# A nanobody against an actinomycete YCII-related domain-containing protein

Target sequence: MFLITLTYVAPLETIDSLRAAHYDNPDGVFAKGLVRLAGPLVPRTGGLIVAEGERAEIEAAVATDPFVTSGAATVQITEFTATRNEFVGRAG

Starting nanobody: QVQLQESGGGLVQAGGSLRLSCTTSGFTLRSYESSWFRQAPGEEREFVGAIKDSDGSTDYADSVKGRFTISRDNAKNTFYLQMNSLKTEDTAVYYCAKLAALTRGNTITYEFYWGQGTQVTVSS

In silico complex, binder last:
Amino acid sequence: MFLITLTYVAPLETIDSLRAAHYDNPDGVFAKGLVRLAGPLVPRTGGLIVAEGERAEIEAAVATDPFVTSGAATVQITEFTATRNEFVGRAG
Amino acid sequence: QVQLQESGGGLVQAGGSLRLSCTTSGFTLRSYESSWFRQAPGEEREFVGAIKDSDGSTDYADSVKGRFTISRDNAKNTFYLQMNSLKTEDTAVYYCAKLAALTRGNTITYEFYWGQGTQVTVSS
């Protein structure tokens, strides 16, 4: 399991202009089906993505993210072991 | 120590062409992307284009699409920016960069490593 932390370093106008490309990136974590949970921070200074996959696969996919490649956001990836997962099996 | 060095900048007439080079040395980090940025006086640094280290695919800012081409040398350690049909608004300091992963303890970050910059001036 990987925690991917995005921190915006560009104005939100720039972030919003890249948002569709971020989610629709064919080489990214969303298109590859690796994401388990994701969303923006409160306040909206970045985002969090919880992903599952091989370390090399996660690293390569995140490196293609338009926020990262354009320099609009910085990213930190932390590997962890999910010993608790209370969301599994919950309806809606 | 990582070093990136741009060369090939100069003065060129509008409509002209110029080729920039970026030579890297001491780069032992895993690199994902080789890219060009530019900065005009009083402006923020803007993305120009990039080439993926894995497969050589390219991406460009809309303002330069069809005019600029990024390539790399098979001998490694050098990548290029071919600038054609230059306009006065292309006047800027051009920086080469590499996007690379840095591992610190149990975390991975992605950082740009920058060259010193080379001036490109397009006169009318």

The site is a helical face of the target, running from Arg55 through Glu59 to Thr69, together with a neighbouring strand, Val75 to Thr78, and the loop residues Asp27 and Gly71. The nanobody meets the helical face with its CDR1 loop, reaches Asp27 with CDR2, and lays CDR3 across both helix and strand. Numbering is sequential along each chain and follows no antibody scheme.

The structures and effects on binding described here are computed, so they are plausible estimates rather than measurements. Each round makes one or more replacements in the nanobody and compares the result with the baseline, the best design so far.

## The helical face and its surroundings

Round 1 tries Arg30Lys + Leu99Val. In the starting nanobody, Arg30 of CDR1 forms a salt bridge with target Glu59, and Leu99 of CDR3 rests against target Val68 and Thr69. The variant is a poorer predicted binder. It has no reliable modelled placement, so its contacts cannot be read. Both side chains keep their character but lose reach, and either could be responsible.

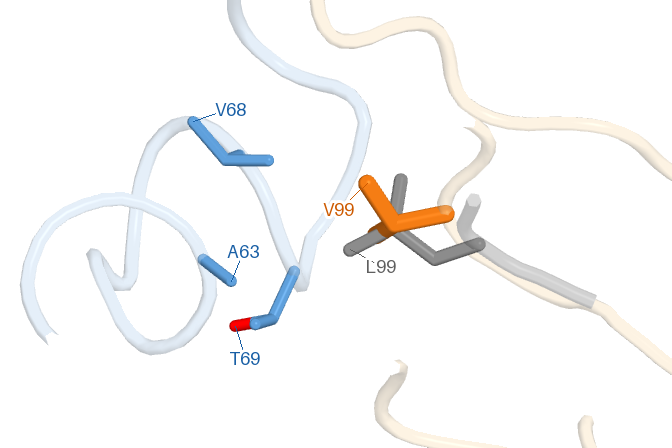
Leu99Val near target Ala63, Val68 and Thr69, with the old side chain in gray, the new one in orange and target residues in blue. These views use one predicted model apiece and draw its polar contacts as dashes; only those that persist from model to model count as bonds in the text.

Round 2 makes Glu33Asp in CDR1, where the glutamate lies against target Thr69. This design is expected to be a much stronger binder and becomes the baseline. Asp33 keeps the negative charge but is one methylene shorter, and it only grazes Thr69. Perhaps the longer side chain crowds this spot or holds its charge where water cannot easily reach it.

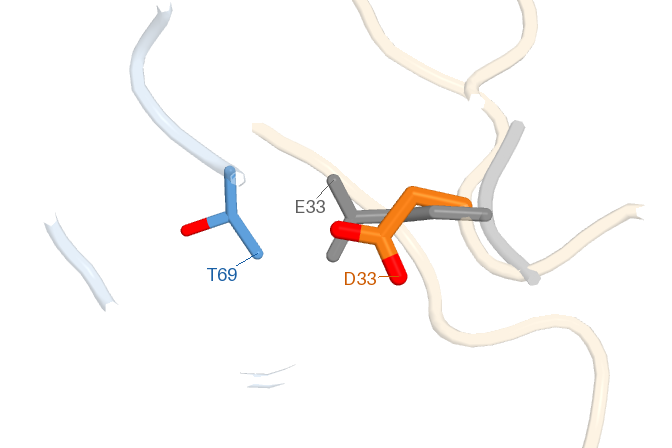
Glu33Asp beside target Thr69.

Round 3 combines Tyr32Asn + Thr107Met. Tyr32 in CDR1 hydrogen-bonds to target Glu59 and leans on both it and Ala63, while Thr107 in CDR3 touches target Gln76 and Thr78. The pair underperforms badly in silico, and no trustworthy complex emerges. Losing the aromatic ring or lengthening the side chain by the strand could each hurt, and this round cannot separate them.

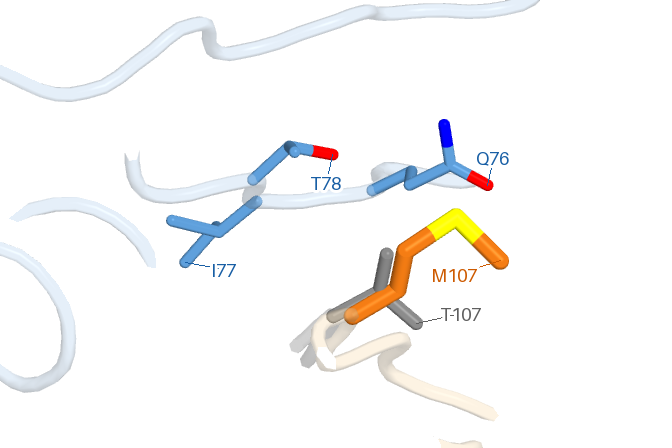
Thr107Met with target Gln76, Ile77 and Thr78.

Round 4 takes Leu99Val alone, shortening the side chain that meets target Val68 and Thr69. The result is a far poorer predicted binder. Val99 makes no lasting contact with the target, although nanobody Ala101 now touches target Glu59. Valine is also hydrophobic, so the likely problem is that it is too short to span the gap.

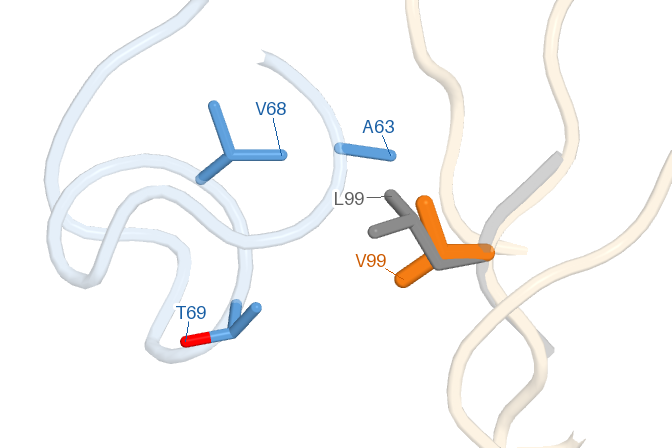
Leu99Val with target Ala63, Val68 and Thr69.

Round 5 brings Lys52Ile to CDR2, where the lysine forms a salt bridge with target Asp27. The variant is expected to be a weaker binder. Ile52 settles against target Thr64, and nanobody Asp55 ends up near the like-charged Asp27. Packing also shifts, with gains at nanobody Tyr32 and Phe47 and losses at Leu99 and Tyr110. The lysine probably both attracts Asp27 and offsets repulsion between the acids.

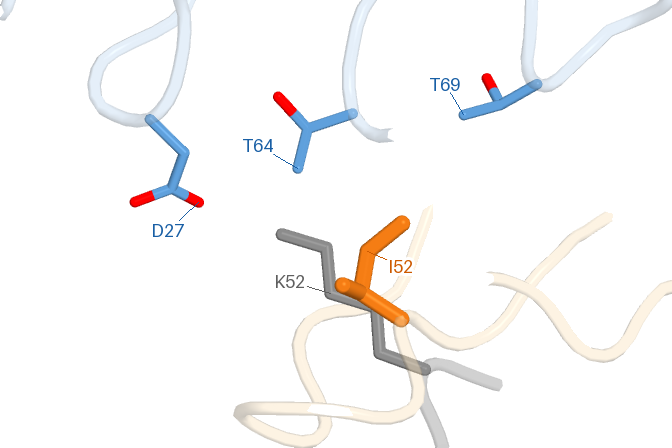
Lys52Ile among target Asp27, Thr64 and Thr69.

Round 6 tests Leu99Tyr, putting a ring in place of the leucine that touches target Val68 and Thr69. It underperforms by a wide margin in silico, and its position on the target is uncertain. Taken with the valine result, this suggests a space that suits leucine's size and shape, with tyrosine too bulky or too rigid.

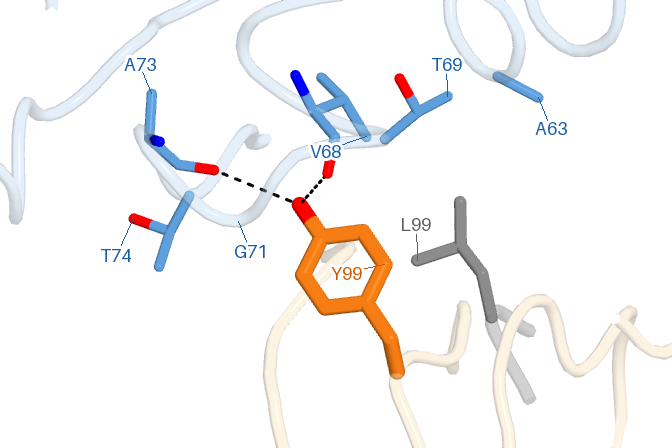
Leu99Tyr with nearby target residues, including Val68, Thr69 and Gly71.

## Between Glu59 and Ile77

Round 7 makes Ile108Asn in CDR3. The isoleucine side chain lies against target Arg55 and Glu59, while its backbone hydrogen-bonds to that of target Ile77. The design is a much poorer predicted binder, with no dependable bound arrangement. Arginine and glutamate have hydrocarbon stems beneath their charged tips, and these plausibly suit a nonpolar neighbour better than an amide.

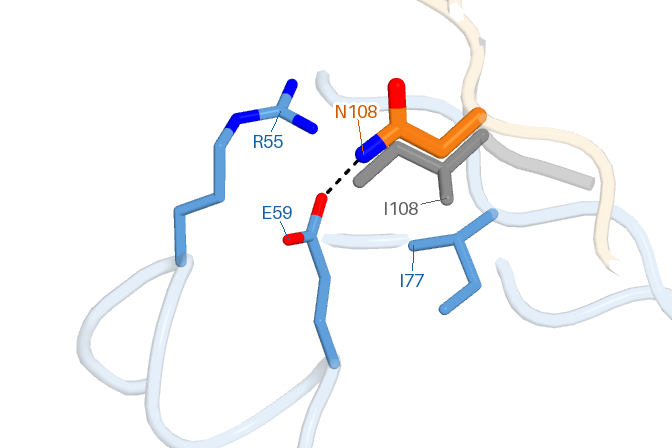
Ile108Asn beside target Arg55, Glu59 and Ile77.

Round 8 tries Tyr110His. This CDR3 tyrosine hydrogen-bonds to the backbone of target Glu59 and nestles among Glu59, Val62, Ala63, Val68, Val75 and Ile77. The variant is expected to be a weaker binder. His110 keeps the hydrogen bond but no longer reaches Val68 or Ile77. A smaller, more polar ring seems to fill this largely hydrophobic pocket less well.

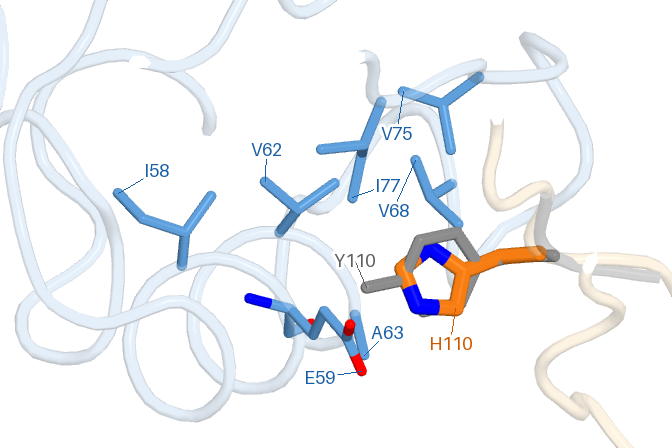
Tyr110His among target residues including Glu59, Val62, Val68, Val75 and Ile77.

Round 9 introduces Tyr32Arg, replacing the ring that hydrogen-bonds to target Glu59 and covers Glu59 and Ala63. It underperforms heavily in silico. Arg32 touches only Ala63, and nanobody Tyr110 loses its packing against Glu59. No salt bridge forms at the new arginine despite the nearby acid, so the tyrosine's shape and well-placed hydroxyl apparently matter more than an opposite charge.

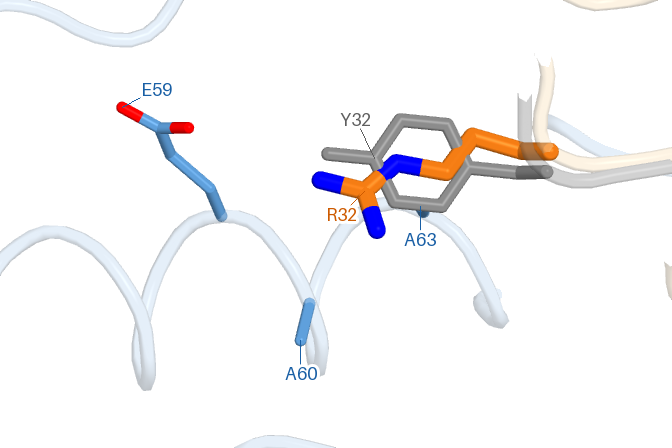
Tyr32Arg next to target Glu59, Ala60 and Ala63.

Round 10 makes Ile108Val, trimming a carbon from the side chain that meets target Arg55 and Glu59. This is a poorer predicted binder. Val108 retains the backbone hydrogen bond to target Ile77 but loses the side-chain packing, which suggests that isoleucine's extra reach is useful.

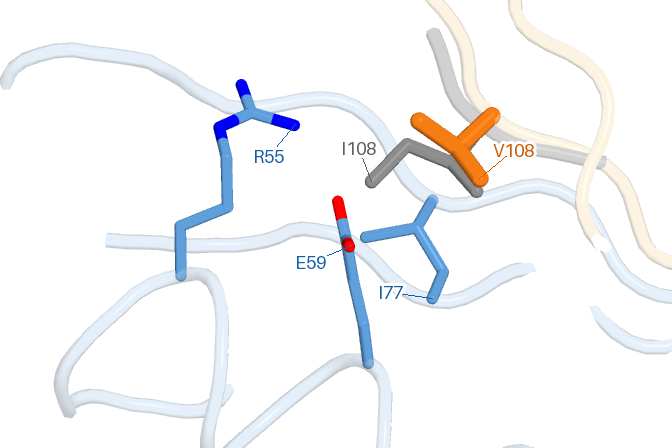
Ile108Val with target Arg55, Glu59 and Ile77.

Round 11 tests Tyr110Asn at the ring lodged between the target's helix and strand. The design is expected to be a far weaker binder and cannot be placed on the target with confidence. Asparagine costs more than histidine does, consistent with a pocket that needs a broad, mostly nonpolar occupant.

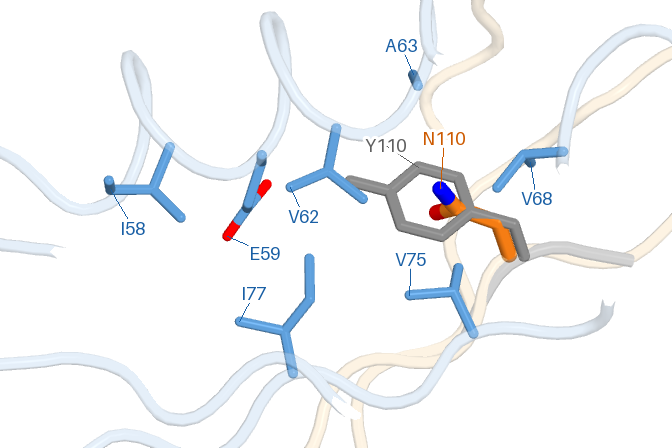
Tyr110Asn among target residues including Val62, Ala63, Val68, Val75 and Ile77.

## The strand and the Thr69 flank

Round 12 applies Thr107Val to the baseline, which still carries only Glu33Asp. The threonine touches target Gln76 and Thr78. The variant outperforms the baseline in silico and is carried forward. Val107 stays against Gln76 but leaves Thr78, while nanobody Asn106 gains a hydrogen bond to the backbone of target Glu79, and Ile108 gains packing against target Ile77. Exchanging a hydroxyl for a methyl preserves the branched shape and may help the loop settle along the strand.

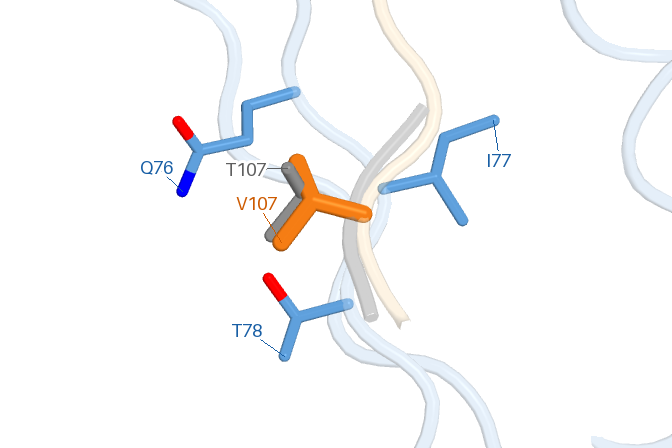
Thr107Val alongside target Gln76, Ile77 and Thr78.

Round 13 makes Ser35Arg at a CDR1 position with no persistent target contact. The result is a much poorer predicted binder. Arg35 presses against target Thr69 and hydrogen-bonds to its side chain and backbone. However, nanobody framework residues Phe37 and Phe47 lose target Ser70, and Leu99 loses Thr69. The long arginine probably makes its contacts by displacing more valuable packing.

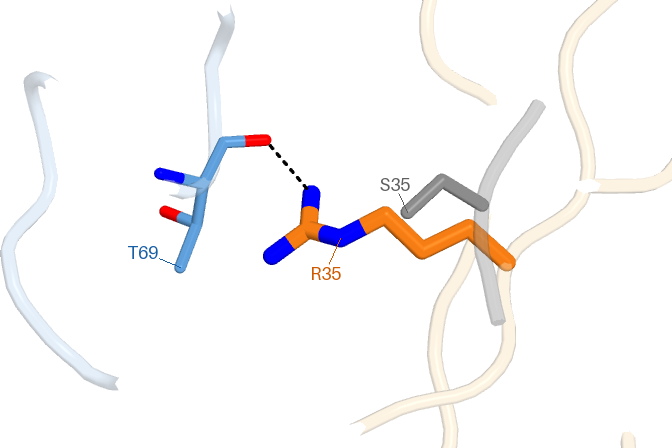
Ser35Arg beside target Thr69.

Round 14 tries Asp33Val, where the aspartate only brushes target Thr69. It is expected to be a weaker binder. Val33 now sits against Thr69 and nanobody Lys52 against target Thr64, but nanobody Asp55 approaches target Asp27. Nanobody Asn106 also loses a hydrogen bond to target Glu79, and Tyr110 loses target Val68. Glutamate and valine both touch Thr69 more than aspartate does and both fare worse, so a short polar side chain seems to fit better.

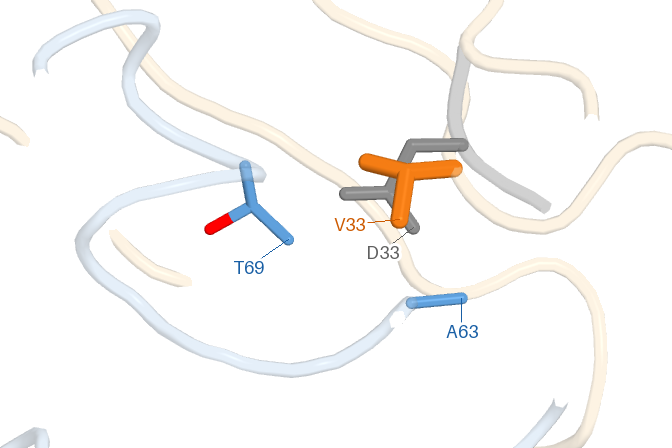
Asp33Val near target Ala63 and Thr69.

## Around Arg55 and Glu59

Round 15 makes Ile108Ser. In this baseline the isoleucine contacts target Arg55, Glu59 and Ile77. The variant underperforms sharply in silico. Ser108 keeps the backbone bond to Ile77 and hydrogen-bonds to Arg55 and Glu59, and its neighbours gain contacts along the target strand. Yet nanobody Tyr32 loses its hydrogen bond to Glu59, while Leu99 and Tyr110 lose some helix packing. The new polar bonds, which must compete with water, apparently cannot make up for the nonpolar bulk.

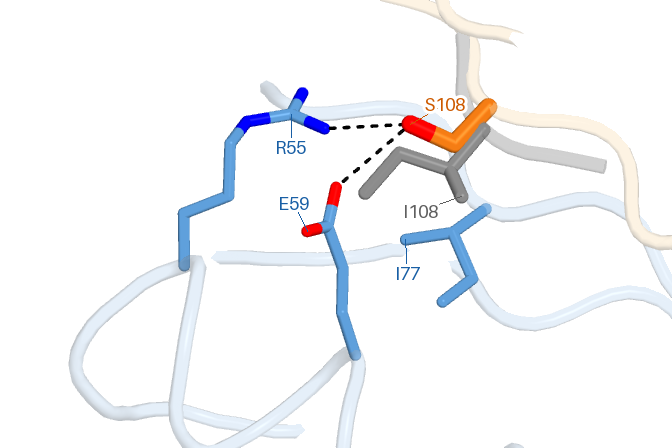
Ile108Ser with target Arg55, Glu59 and Ile77.

Round 16 repeats Ile108Asn, now with Val107 alongside and with the isoleucine touching target Arg55, Glu59 and Ile77. It is again a far poorer predicted binder without a reliable placement. The preference for isoleucine thus appears to hold with either neighbour.

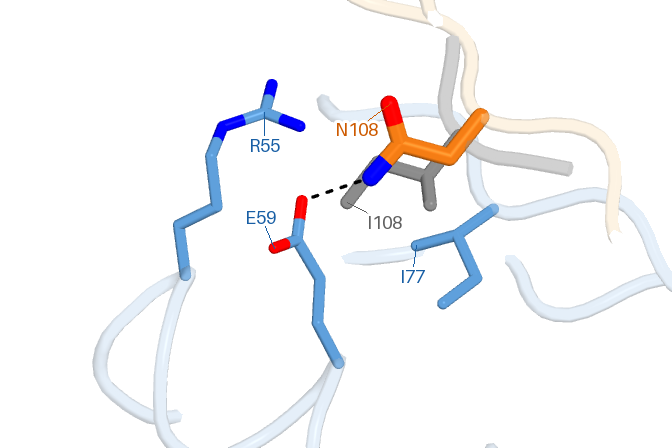
Ile108Asn near target Arg55, Glu59 and Ile77.

Round 17 combines Thr103Asp + Tyr110Phe in CDR3. Thr103 only skims target Arg55, while Tyr110 fills the pocket and hydrogen-bonds to the backbone of target Glu59. The design is expected to be a stronger binder and becomes the baseline. Phe110 keeps the pocket contacts without that bond, and Asp103 still scarcely meets Arg55. Nanobody Val107 gains target Thr78, while Asn106 and Thr109 lose their links to target Glu79 and Gln76. The hydroxyl looks dispensable, and the aspartate might attract Arg55 at a distance, but neither replacement can be credited alone.

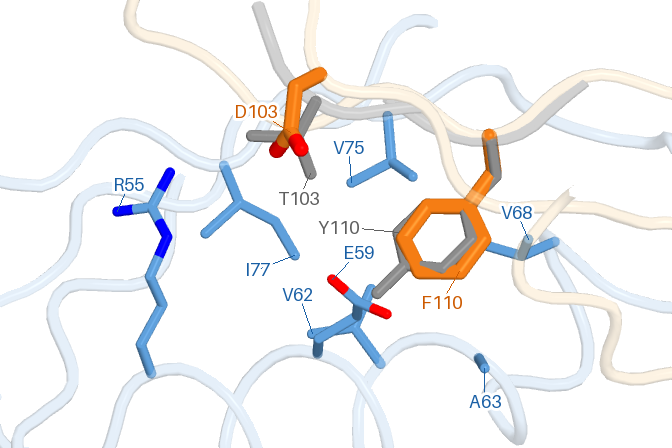
Thr103Asp + Tyr110Phe with target residues including Arg55, Glu59, Val62, Val68 and Ile77.

Round 18 tests Arg30Gln + Ile108Leu. Arg30 lies against target Glu59 in a salt bridge, and Ile108 rests on target Arg55 and Glu59. The pair is a much poorer predicted binder. Gln30 hardly reaches Glu59, while Leu108 keeps its backbone bond but trades Arg55 for packing against target Ile77. Nanobody Ala101 and Val107 lose contacts as Thr109 regains one. The missing charge, the altered branching or both could explain the drop.

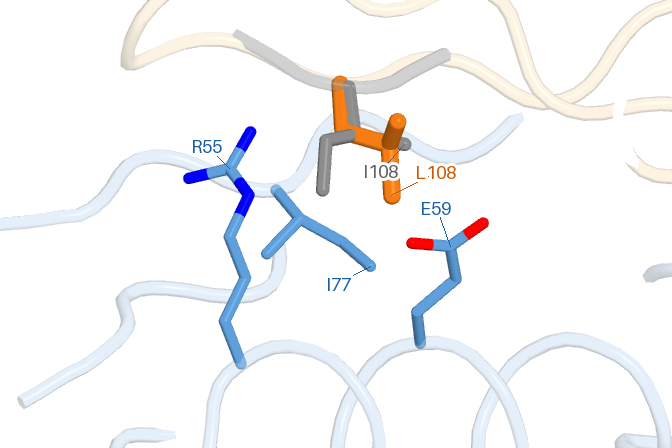
Ile108Leu beside target Arg55, Glu59 and Ile77.

## The whole interface

The best design of the series comes from round 17 and carries Glu33Asp + Thr103Asp + Thr107Val + Tyr110Phe. It is expected to be a far stronger binder than the starting nanobody.

Its sequence: QVQLQESGGGLVQAGGSLRLSCTTSGFTLRSYDSSWFRQAPGEEREFVGAIKDSDGSTDYADSVKGRFTISRDNAKNTFYLQMNSLKTEDTAVYYCAKLAALDRGNVITFEFYWGQGTQVTVSS

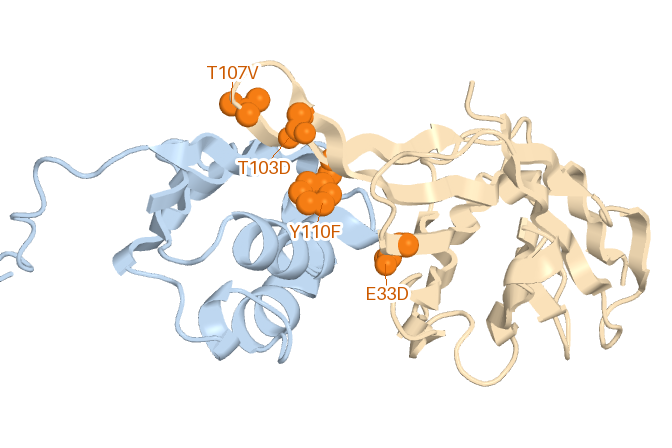
The whole complex, with the target in pale blue, the nanobody in pale orange and side chains that differ from the start as orange spheres.

The predictions favor a nanobody with a closely fitted hydrophobic core in CDR3. Position 110 needs a large aromatic ring, phenylalanine or tyrosine, between the target's helix and strand. Isoleucine suits position 108, covering target Arg55 and Glu59 while its backbone pairs with Ile77. Leucine at 99 fits target Val68 and Thr69, and valine at 107 suits the strand.

Around that core, they favor Tyr32 and probably Arg30 facing target Glu59, Lys52 paired with target Asp27, and a short aspartate at 33. Asp103 is compatible, though its own contribution is unknown. The changes to avoid are smaller or more polar side chains in the core, a ring at 99, loss of the positive charge at 52, and arginine at 32 or 35. On this target, added hydrogen bonds are predicted to be a poor trade when they cost well-fitted packing.